A minibinder against a DUF2147 domain-containing protein

A phenylalanine at the start of a target strand lies between the first and third helices of a 64-residue minibinder, with a second phenylalanine and an isoleucine close by. The target is a DUF2147 domain-containing protein from Sphingomonadales. All structures and binding effects described here are computed, not measured.

Target sequence: MIVKLPSKLSALALAALISTTSPALAAESINGNWKTEEGDAVVKITKCGATVCGRIHKYLVTPPEGVDQKDINNPNKKLRNRTLLGMAILTGFKSDGKIWRGKVYDPKTGKTYRSEVSLNSANSLKMKGCIAFFCQGQNWTRVK

Starting binder: MKEEIESILDQAKDLLKDKSPKERREGREKVKKLLVSMFGDQVEEKTIHEIVDFAFKKLFGNDN

This is the structural model for those sequences.
Amino acid sequence: MIVKLPSKLSALALAALISTTSPALAAESINGNWKTEEGDAVVKITKCGATVCGRIHKYLVTPPEGVDQKDINNPNKKLRNRTLLGMAILTGFKSDGKIWRGKVYDPKTGKTYRSEVSLNSANSLKMKGCIAFFCQGQNWTRVK
Amino acid sequence: MKEEIESILDQAKDLLKDKSPKERREGREKVKKLLVSMFGDQVEEKTIHEIVDFAFKKLFGNDN
Repeated sequence: MIVKLPSKLSALALAALISTTSPALAAESINGNWKTEEGDAVVKITKCGATVCGRIHKYLVTPPEGVDQKDINNPNKKLRNRTLLGMAILTGFKSDGKIWRGKVYDPKTGKTYRSEVSLNSANSLKMKGCIAFFCQGQNWTRVK
Repeated sequence: MKEEIESILDQAKDLLKDKSPKERREGREKVKKLLVSMFGDQVEEKTIHEIVDFAFKKLFGNDN
């Protein structure tokens, strides 16, 4: 008679084996097309070998020198003739729990920052640039 | 230290939000001097300058 309680315990044990597949611990993909917070470009985030990178995919606001805008603010004079469209501005991203860590290049200033990227939601991405302990974030919006 | 720097940058935002680009550039340099005075023995002066320039660009755009 007391054995009836073990059958209910068996049901609890079976439920426990299912609940241990915690997908929240797996790295969530940040891949996709993302409109920047300023709204002037779409960045396409994809796998790039062993890491994830983000490339300027298209302009929503045409740059001063048109769609062929060059990397004119790069601190290295030899790199200033590079075309910005298609350039990787997010590089070397590897997952660390829910956060992706890499570097971000800002072609408007020519500066590169340590970067952390994570999802706020399925269609909203937080992109942070950091100098030492100090970080600043932007919210990017998923687009087609 | 981090919290203090963030608080000072927030105060600068409020004080400078309605100011001219010239006044914002002057304020940026004053914030650099203040933070170097407070934390220059803990953080390199160059790094403090970079943090302030980075923060001000976000707050006010390119007011060089």

The first variant, Lys2Gln, alters a lysine in the binder's first helix that rests against target Phe133. Predicted affinity declines sharply, and no reliable bound arrangement emerges. Glutamine is shorter and uncharged, but the original contact does not explain so large a loss.

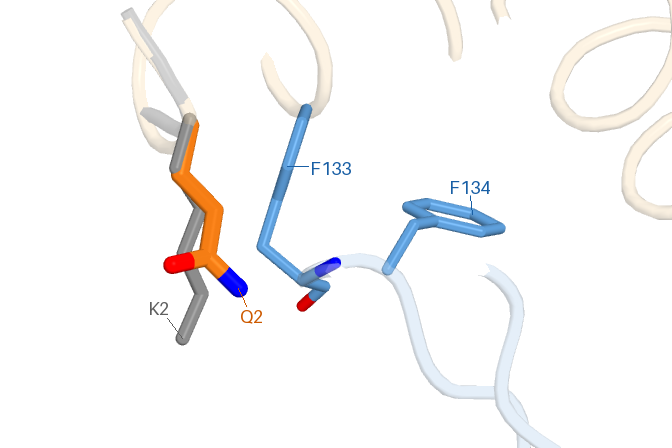
Lys2Gln overlaid on the earlier pose, with the old side chain gray, the new one orange, and target Phe133 and Phe134 blue. The close-ups each come from a single predicted structure, whose polar contacts are dashed; the text counts only contacts that most of the models share.

Ile51Val/Phe54Pro/Ala55Met/Lys57Glu changes the third helix. Binder Ile51 touches target Ile131, Phe133 and Phe134, Phe54 reaches from Phe134 to Tyr113, Ala55 meets Phe134, and Lys57 forms a salt bridge with Asp106. The computed outcome is a large loss of engagement, with the binder's placement uncertain. Proline may disrupt the helix, although its effect cannot be separated from the others.

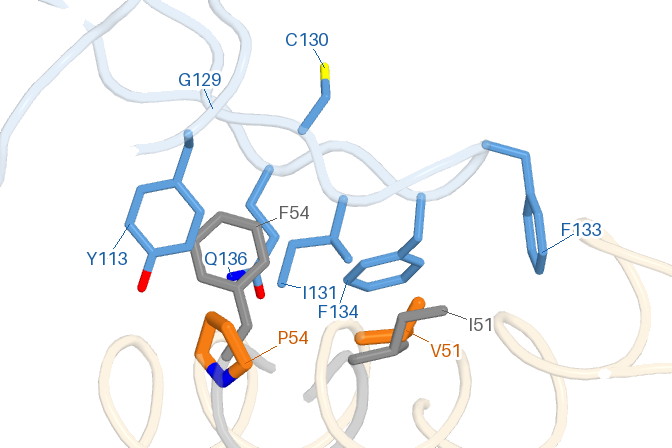
Phe54Pro and Ile51Val on the earlier pose, near target Tyr113, Ile131, Phe133 and Phe134.

Glu50Ala trims a third-helix side chain that leans on target Ile131. The model indicates a much weaker interface and settles on no clear pose. The methylene groups of glutamate may cover the isoleucine in a way that alanine cannot.

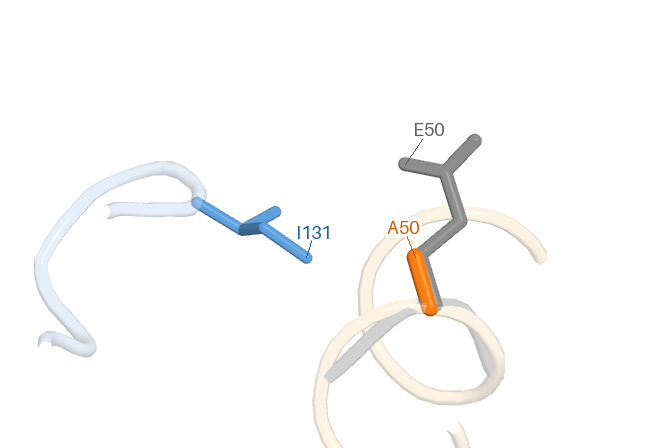
Glu50Ala on the earlier pose, beside target Ile131.

Lys58Leu lies in the loop after the third helix, where the lysine pairs with target Glu37, touches Gln136 and hydrogen-bonds to the Gly137 backbone. According to the model, the change likely diminishes binding greatly, leaving no dependable pose. Leucine plausibly suffers from bringing nonpolar bulk among polar partners.

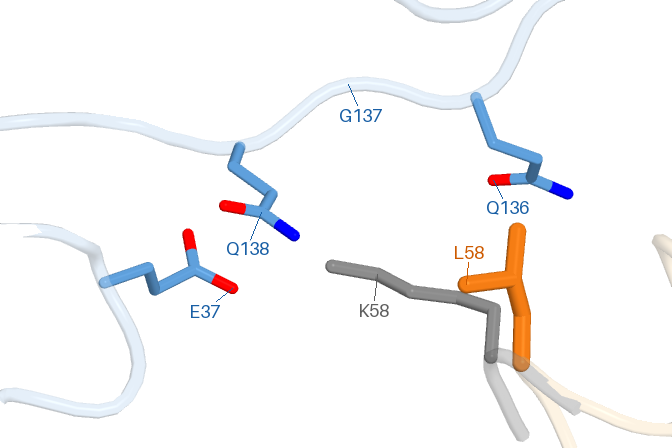
Lys58Leu with target Glu37, Gln136, Gly137 and Gln138.

Phe54Ile replaces a binder residue that contacts target Tyr113, Gly129, Ile131, Phe134 and Gln136, with a backbone hydrogen bond to that glutamine. Against the best design so far, still the starting sequence, predicted binding is far weaker. The variant cannot be placed with confidence, perhaps because a short, branched side chain fails to span the surface that the ring covers.

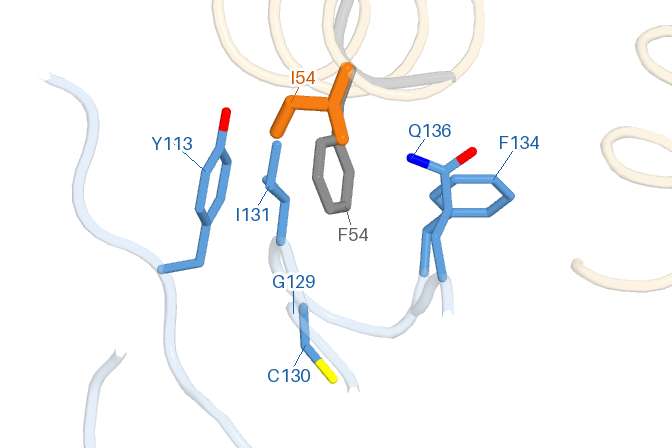
Phe54Ile on the earlier pose, among target Tyr113, Ile131, Phe134 and Gln136.

Ile5Trp enlarges a first-helix residue lying against target Phe133. Modelled affinity falls steeply, and the binding geometry becomes uncertain. The indole ring is probably too large for this space.

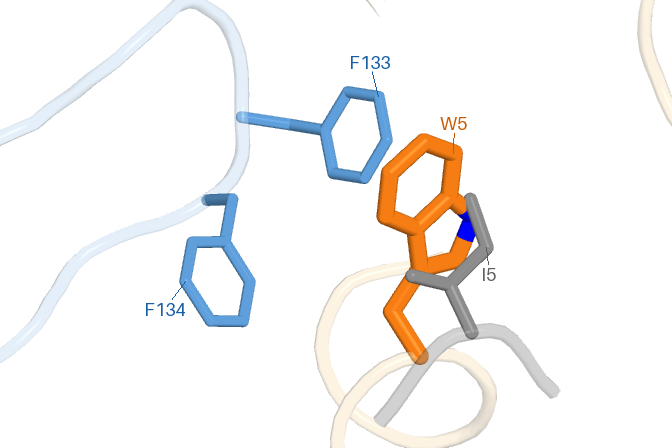
Ile5Trp on the earlier pose, near target Phe133 and Phe134.

Lys57Tyr exchanges the third-helix lysine that pairs with target Asp106 and touches Thr109. The predicted outcome is a large improvement in engagement, and the change is carried forward. Tyrosine keeps the Thr109 contact and gives up the salt bridge. Its ring may fit this target loop better, while an exposed ion pair often contributes little because water competes for both charges.

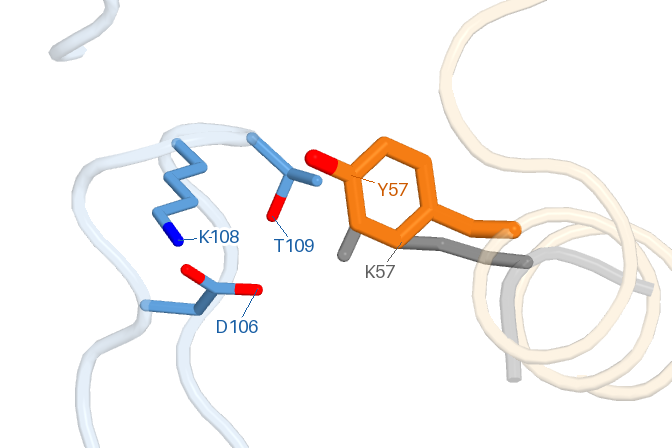
Lys57Tyr with target Asp106, Lys108 and Thr109.

On that background, Ile5Val removes one carbon from the binder side chain beside target Phe133. The model reports a stronger interface, and valine is kept. It still touches Phe133. Together with the tryptophan result, this suggests a tight space suited to a compact nonpolar group.

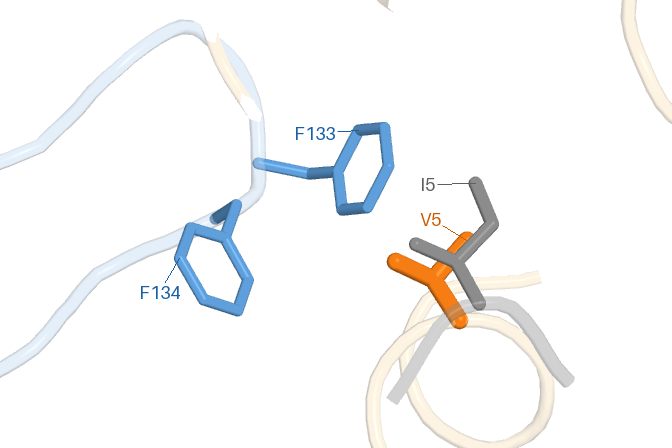
Ile5Val with target Phe133 and Phe134.

Phe54Glu puts a carboxylate in place of the binder ring that lies among target Tyr113, Ile131 and Phe134. Binding is expected to diminish greatly, and no convincing complex forms in the model. Losing the ring and burying a charge on a largely nonpolar surface are both likely costs.

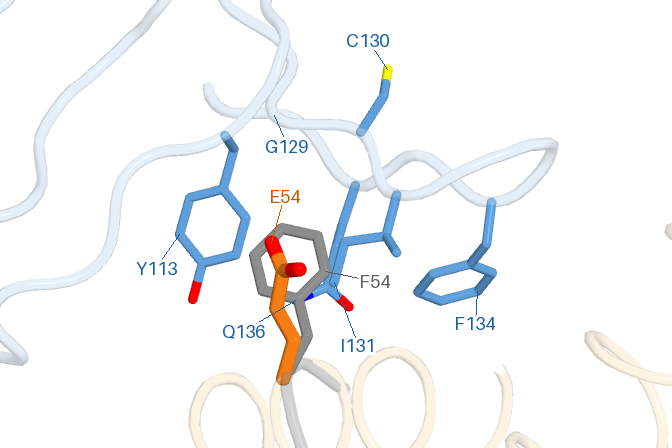
Phe54Glu on the earlier pose, among target Tyr113, Ile131, Phe134 and Gln136.

Tyr57Lys restores the binder's lysine where tyrosine rests on target Thr109. Compared with the best design so far, computed binding is weaker, so tyrosine stays. The Asp106 salt bridge returns and the Thr109 contact persists, which supports the inference that this ion pair is worth less than what tyrosine offers.

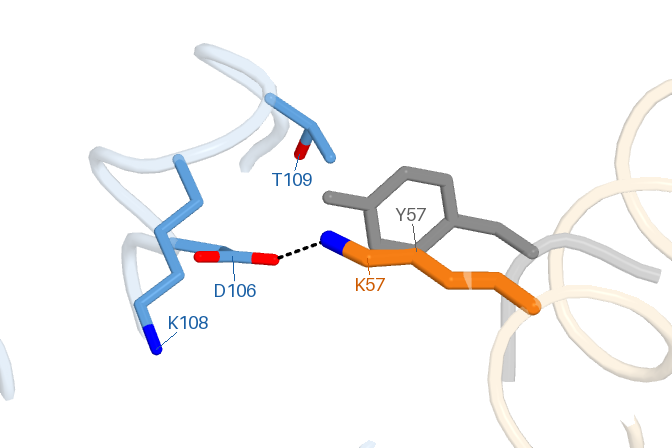
Tyr57Lys with target Asp106, Lys108 and Thr109.

Met1Gln/Val5Ile/Ile51Arg/Lys58Arg alters binder Met1, Val5 and Ile51, which all touch target Phe133, along with Lys58, which now contacts Gln136 and the Gly137 backbone. Predicted affinity drops heavily, with no trustworthy pose. Arginine at position 51 would bring charge into the nonpolar cluster, and isoleucine at position 5 undoes an earlier gain, but the blame cannot be apportioned.

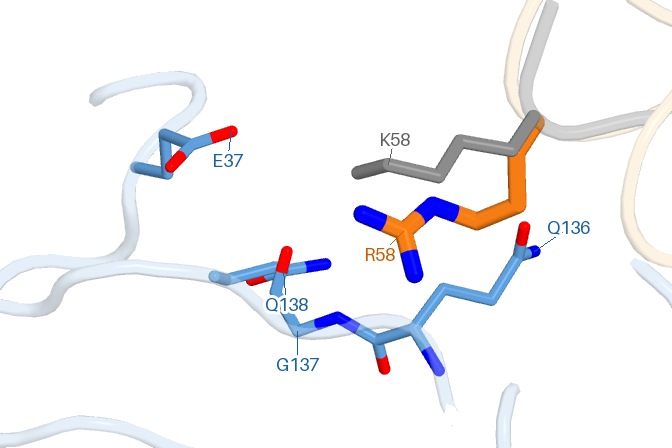
Lys58Arg on the earlier pose, near target Glu37, Gln136 and Gly137.

Glu6Tyr/Asp14Glu/Tyr57Gln/Lys58Gly changes both ends of the binder. In the first helix, Glu6 touches target Phe134 and Asp14 has no lasting partner. Binder Tyr57 meets target Thr109, and Lys58 meets Gln136 and Gly137. The modelled outcome is improved engagement, and all four changes enter the best design so far.

The binder shifts on the target. Tyr6 keeps the Phe134 contact and adds hydrogen bonds to the backbone of Phe133 and Cys135. Glu14 remains unengaged, while Gln57 and Gly58 only graze the surface. Binder Leu59 now lies against target Tyr113 and Met127 and makes a backbone hydrogen bond to Gln138. Tyrosine may anchor the first helix, and glycine may let the loop settle in a way that leucine at position 58 does not, but no variant isolates either contribution.

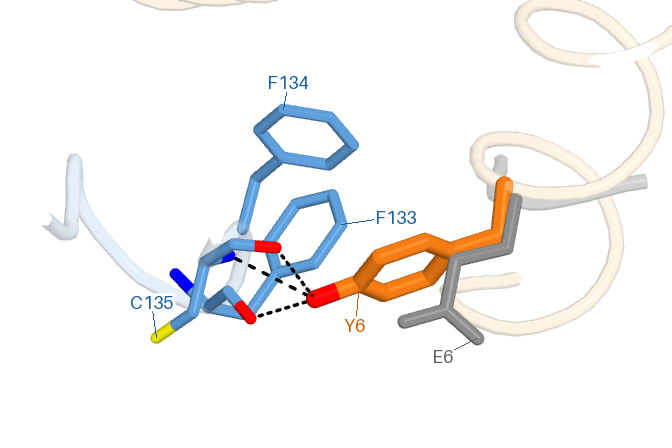
Glu6Tyr with target Phe133, Phe134 and Cys135.

Phe60Met alters a binder loop residue that now nestles among target Ile89, Val104, Asp106, Pro107, Met127, Gln138 and Trp140. The model rates the interface about as strong as before, and phenylalanine is retained. Methionine keeps the Ile89, Asp106 and Trp140 contacts and the backbone hydrogen bond to Asp106, and adds one to Gln138. Binder Phe54 also reaches target Cys130, and Leu59 reaches Lys128. These gains may offset the narrower packing.

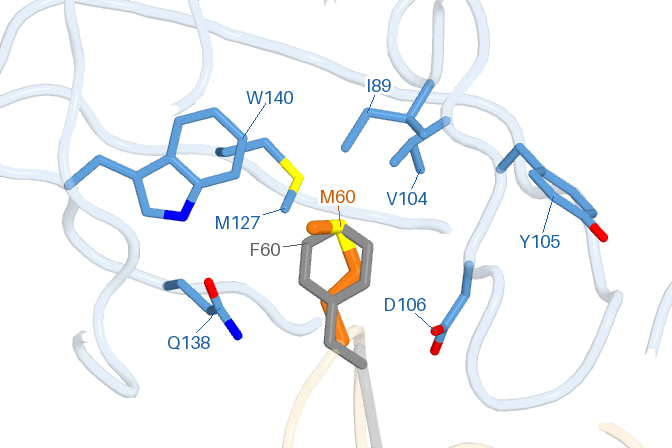
Phe60Met among target Ile89, Val104, Asp106, Met127, Gln138 and Trp140.

Lys2Ser shortens the binder lysine that rests against target Phe133. By the model's account it likely has little effect on binding, and it is not adopted. Serine still touches Phe133, so neither length nor positive charge seems essential here. The earlier loss with glutamine arises in a different background and remains unexplained.

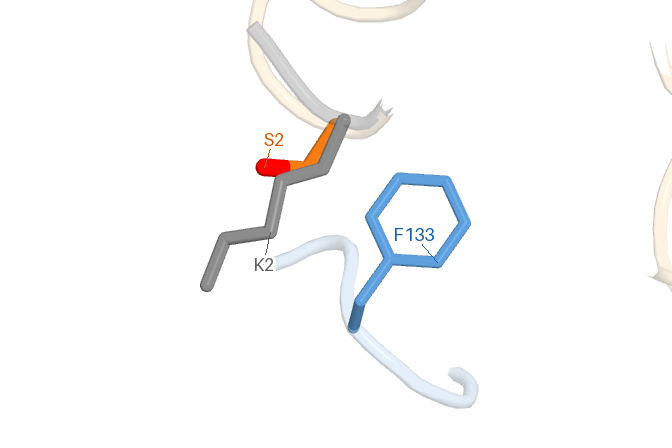
Lys2Ser beside target Phe133.

Asn64Gln lengthens the binder's C-terminal residue, which has no persistent contact with the target. Predicted binding is roughly equivalent to that of the best design so far, and asparagine stays. Glutamine finds no steady partner either, which probably accounts for the result.

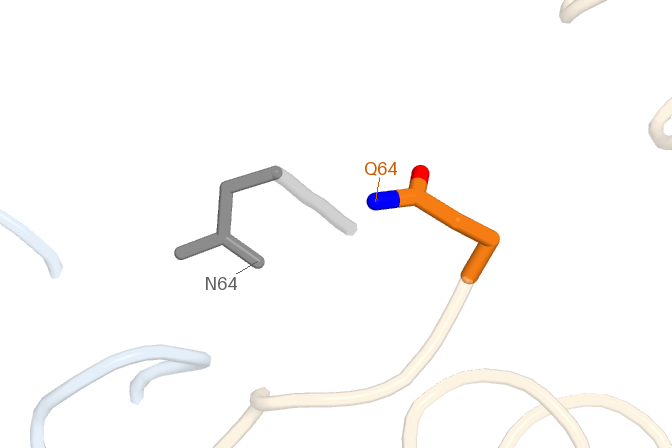
Asn64Gln with the old binder overlaid on the new pose and no target residue near enough to draw.

Tyr6Lys/Gln42Glu/Phe54Met/Ala55Phe changes binder Tyr6, Phe54 and Ala55, all neighbours of target Phe134, and a loop glutamine with no steady contact. Computed affinity declines, and the variant is set aside. Lys6 touches Phe134 but lacks the tyrosine's hydrogen bonds, and Glu42 stays unengaged. Met54 keeps most of the ring's partners but loses Gln136, whose backbone hydrogen bond passes to Phe55, still beside Phe134. Binder Leu59 gains packing against target Gly129 and Gln138. The losses at positions 6 and 54 may outweigh these additions, though the changes are only assessed together.

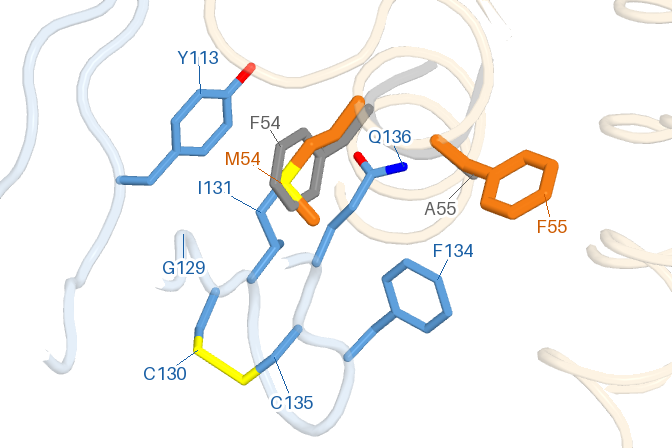
Phe54Met and Ala55Phe with target Tyr113, Ile131, Phe134 and Gln136.

The best design overall carries Ile5Val/Glu6Tyr/Asp14Glu/Lys57Gln/Lys58Gly. It is predicted to bind far better than the starting design, with a confidently modelled interface.

Final binder: MKEEVYSILDQAKELLKDKSPKERREGREKVKKLLVSMFGDQVEEKTIHEIVDFAFQGLFGNDN

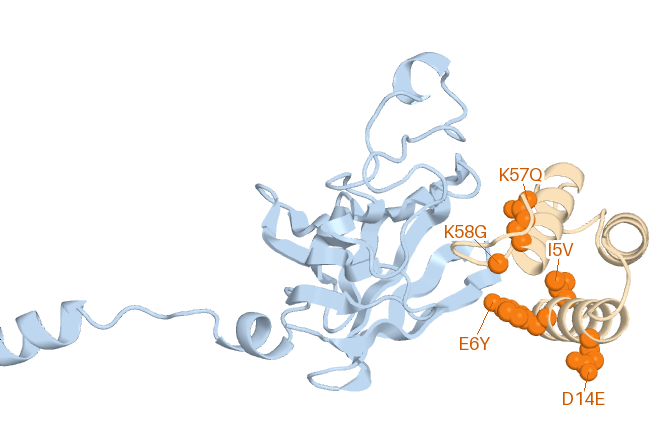
The final complex, with the target pale blue, the binder pale orange, and side chains that differ from the start as orange spheres.

The predictions favor a binder that surrounds target Ile131, Phe133 and Phe134 with closely fitted nonpolar groups. On the first helix, that means a compact valine at position 5, supported by Leu9 and the nearby Met1, and a tyrosine at position 6 that can both pack and hydrogen-bond to the target backbone. On the third, it means the reach of Glu50, nonpolar Ile51 and Ala55, and a broad aromatic ring at position 54.

In the binder's following loop, Leu59 covers target Tyr113 and Met127, a large hydrophobic residue at position 60, either phenylalanine or methionine, meets Ile89 and Trp140, and positions 60 and 61 make backbone hydrogen bonds to Asp106. Tyrosine is preferred to lysine at position 57, while Gln57 and Gly58 are supported only as part of a combination. The predictions argue against great bulk at position 5, alanine at 50, isoleucine or a negative charge at 54, and leucine at 58. Less directly, they also discourage proline in the third helix and arginine at position 51.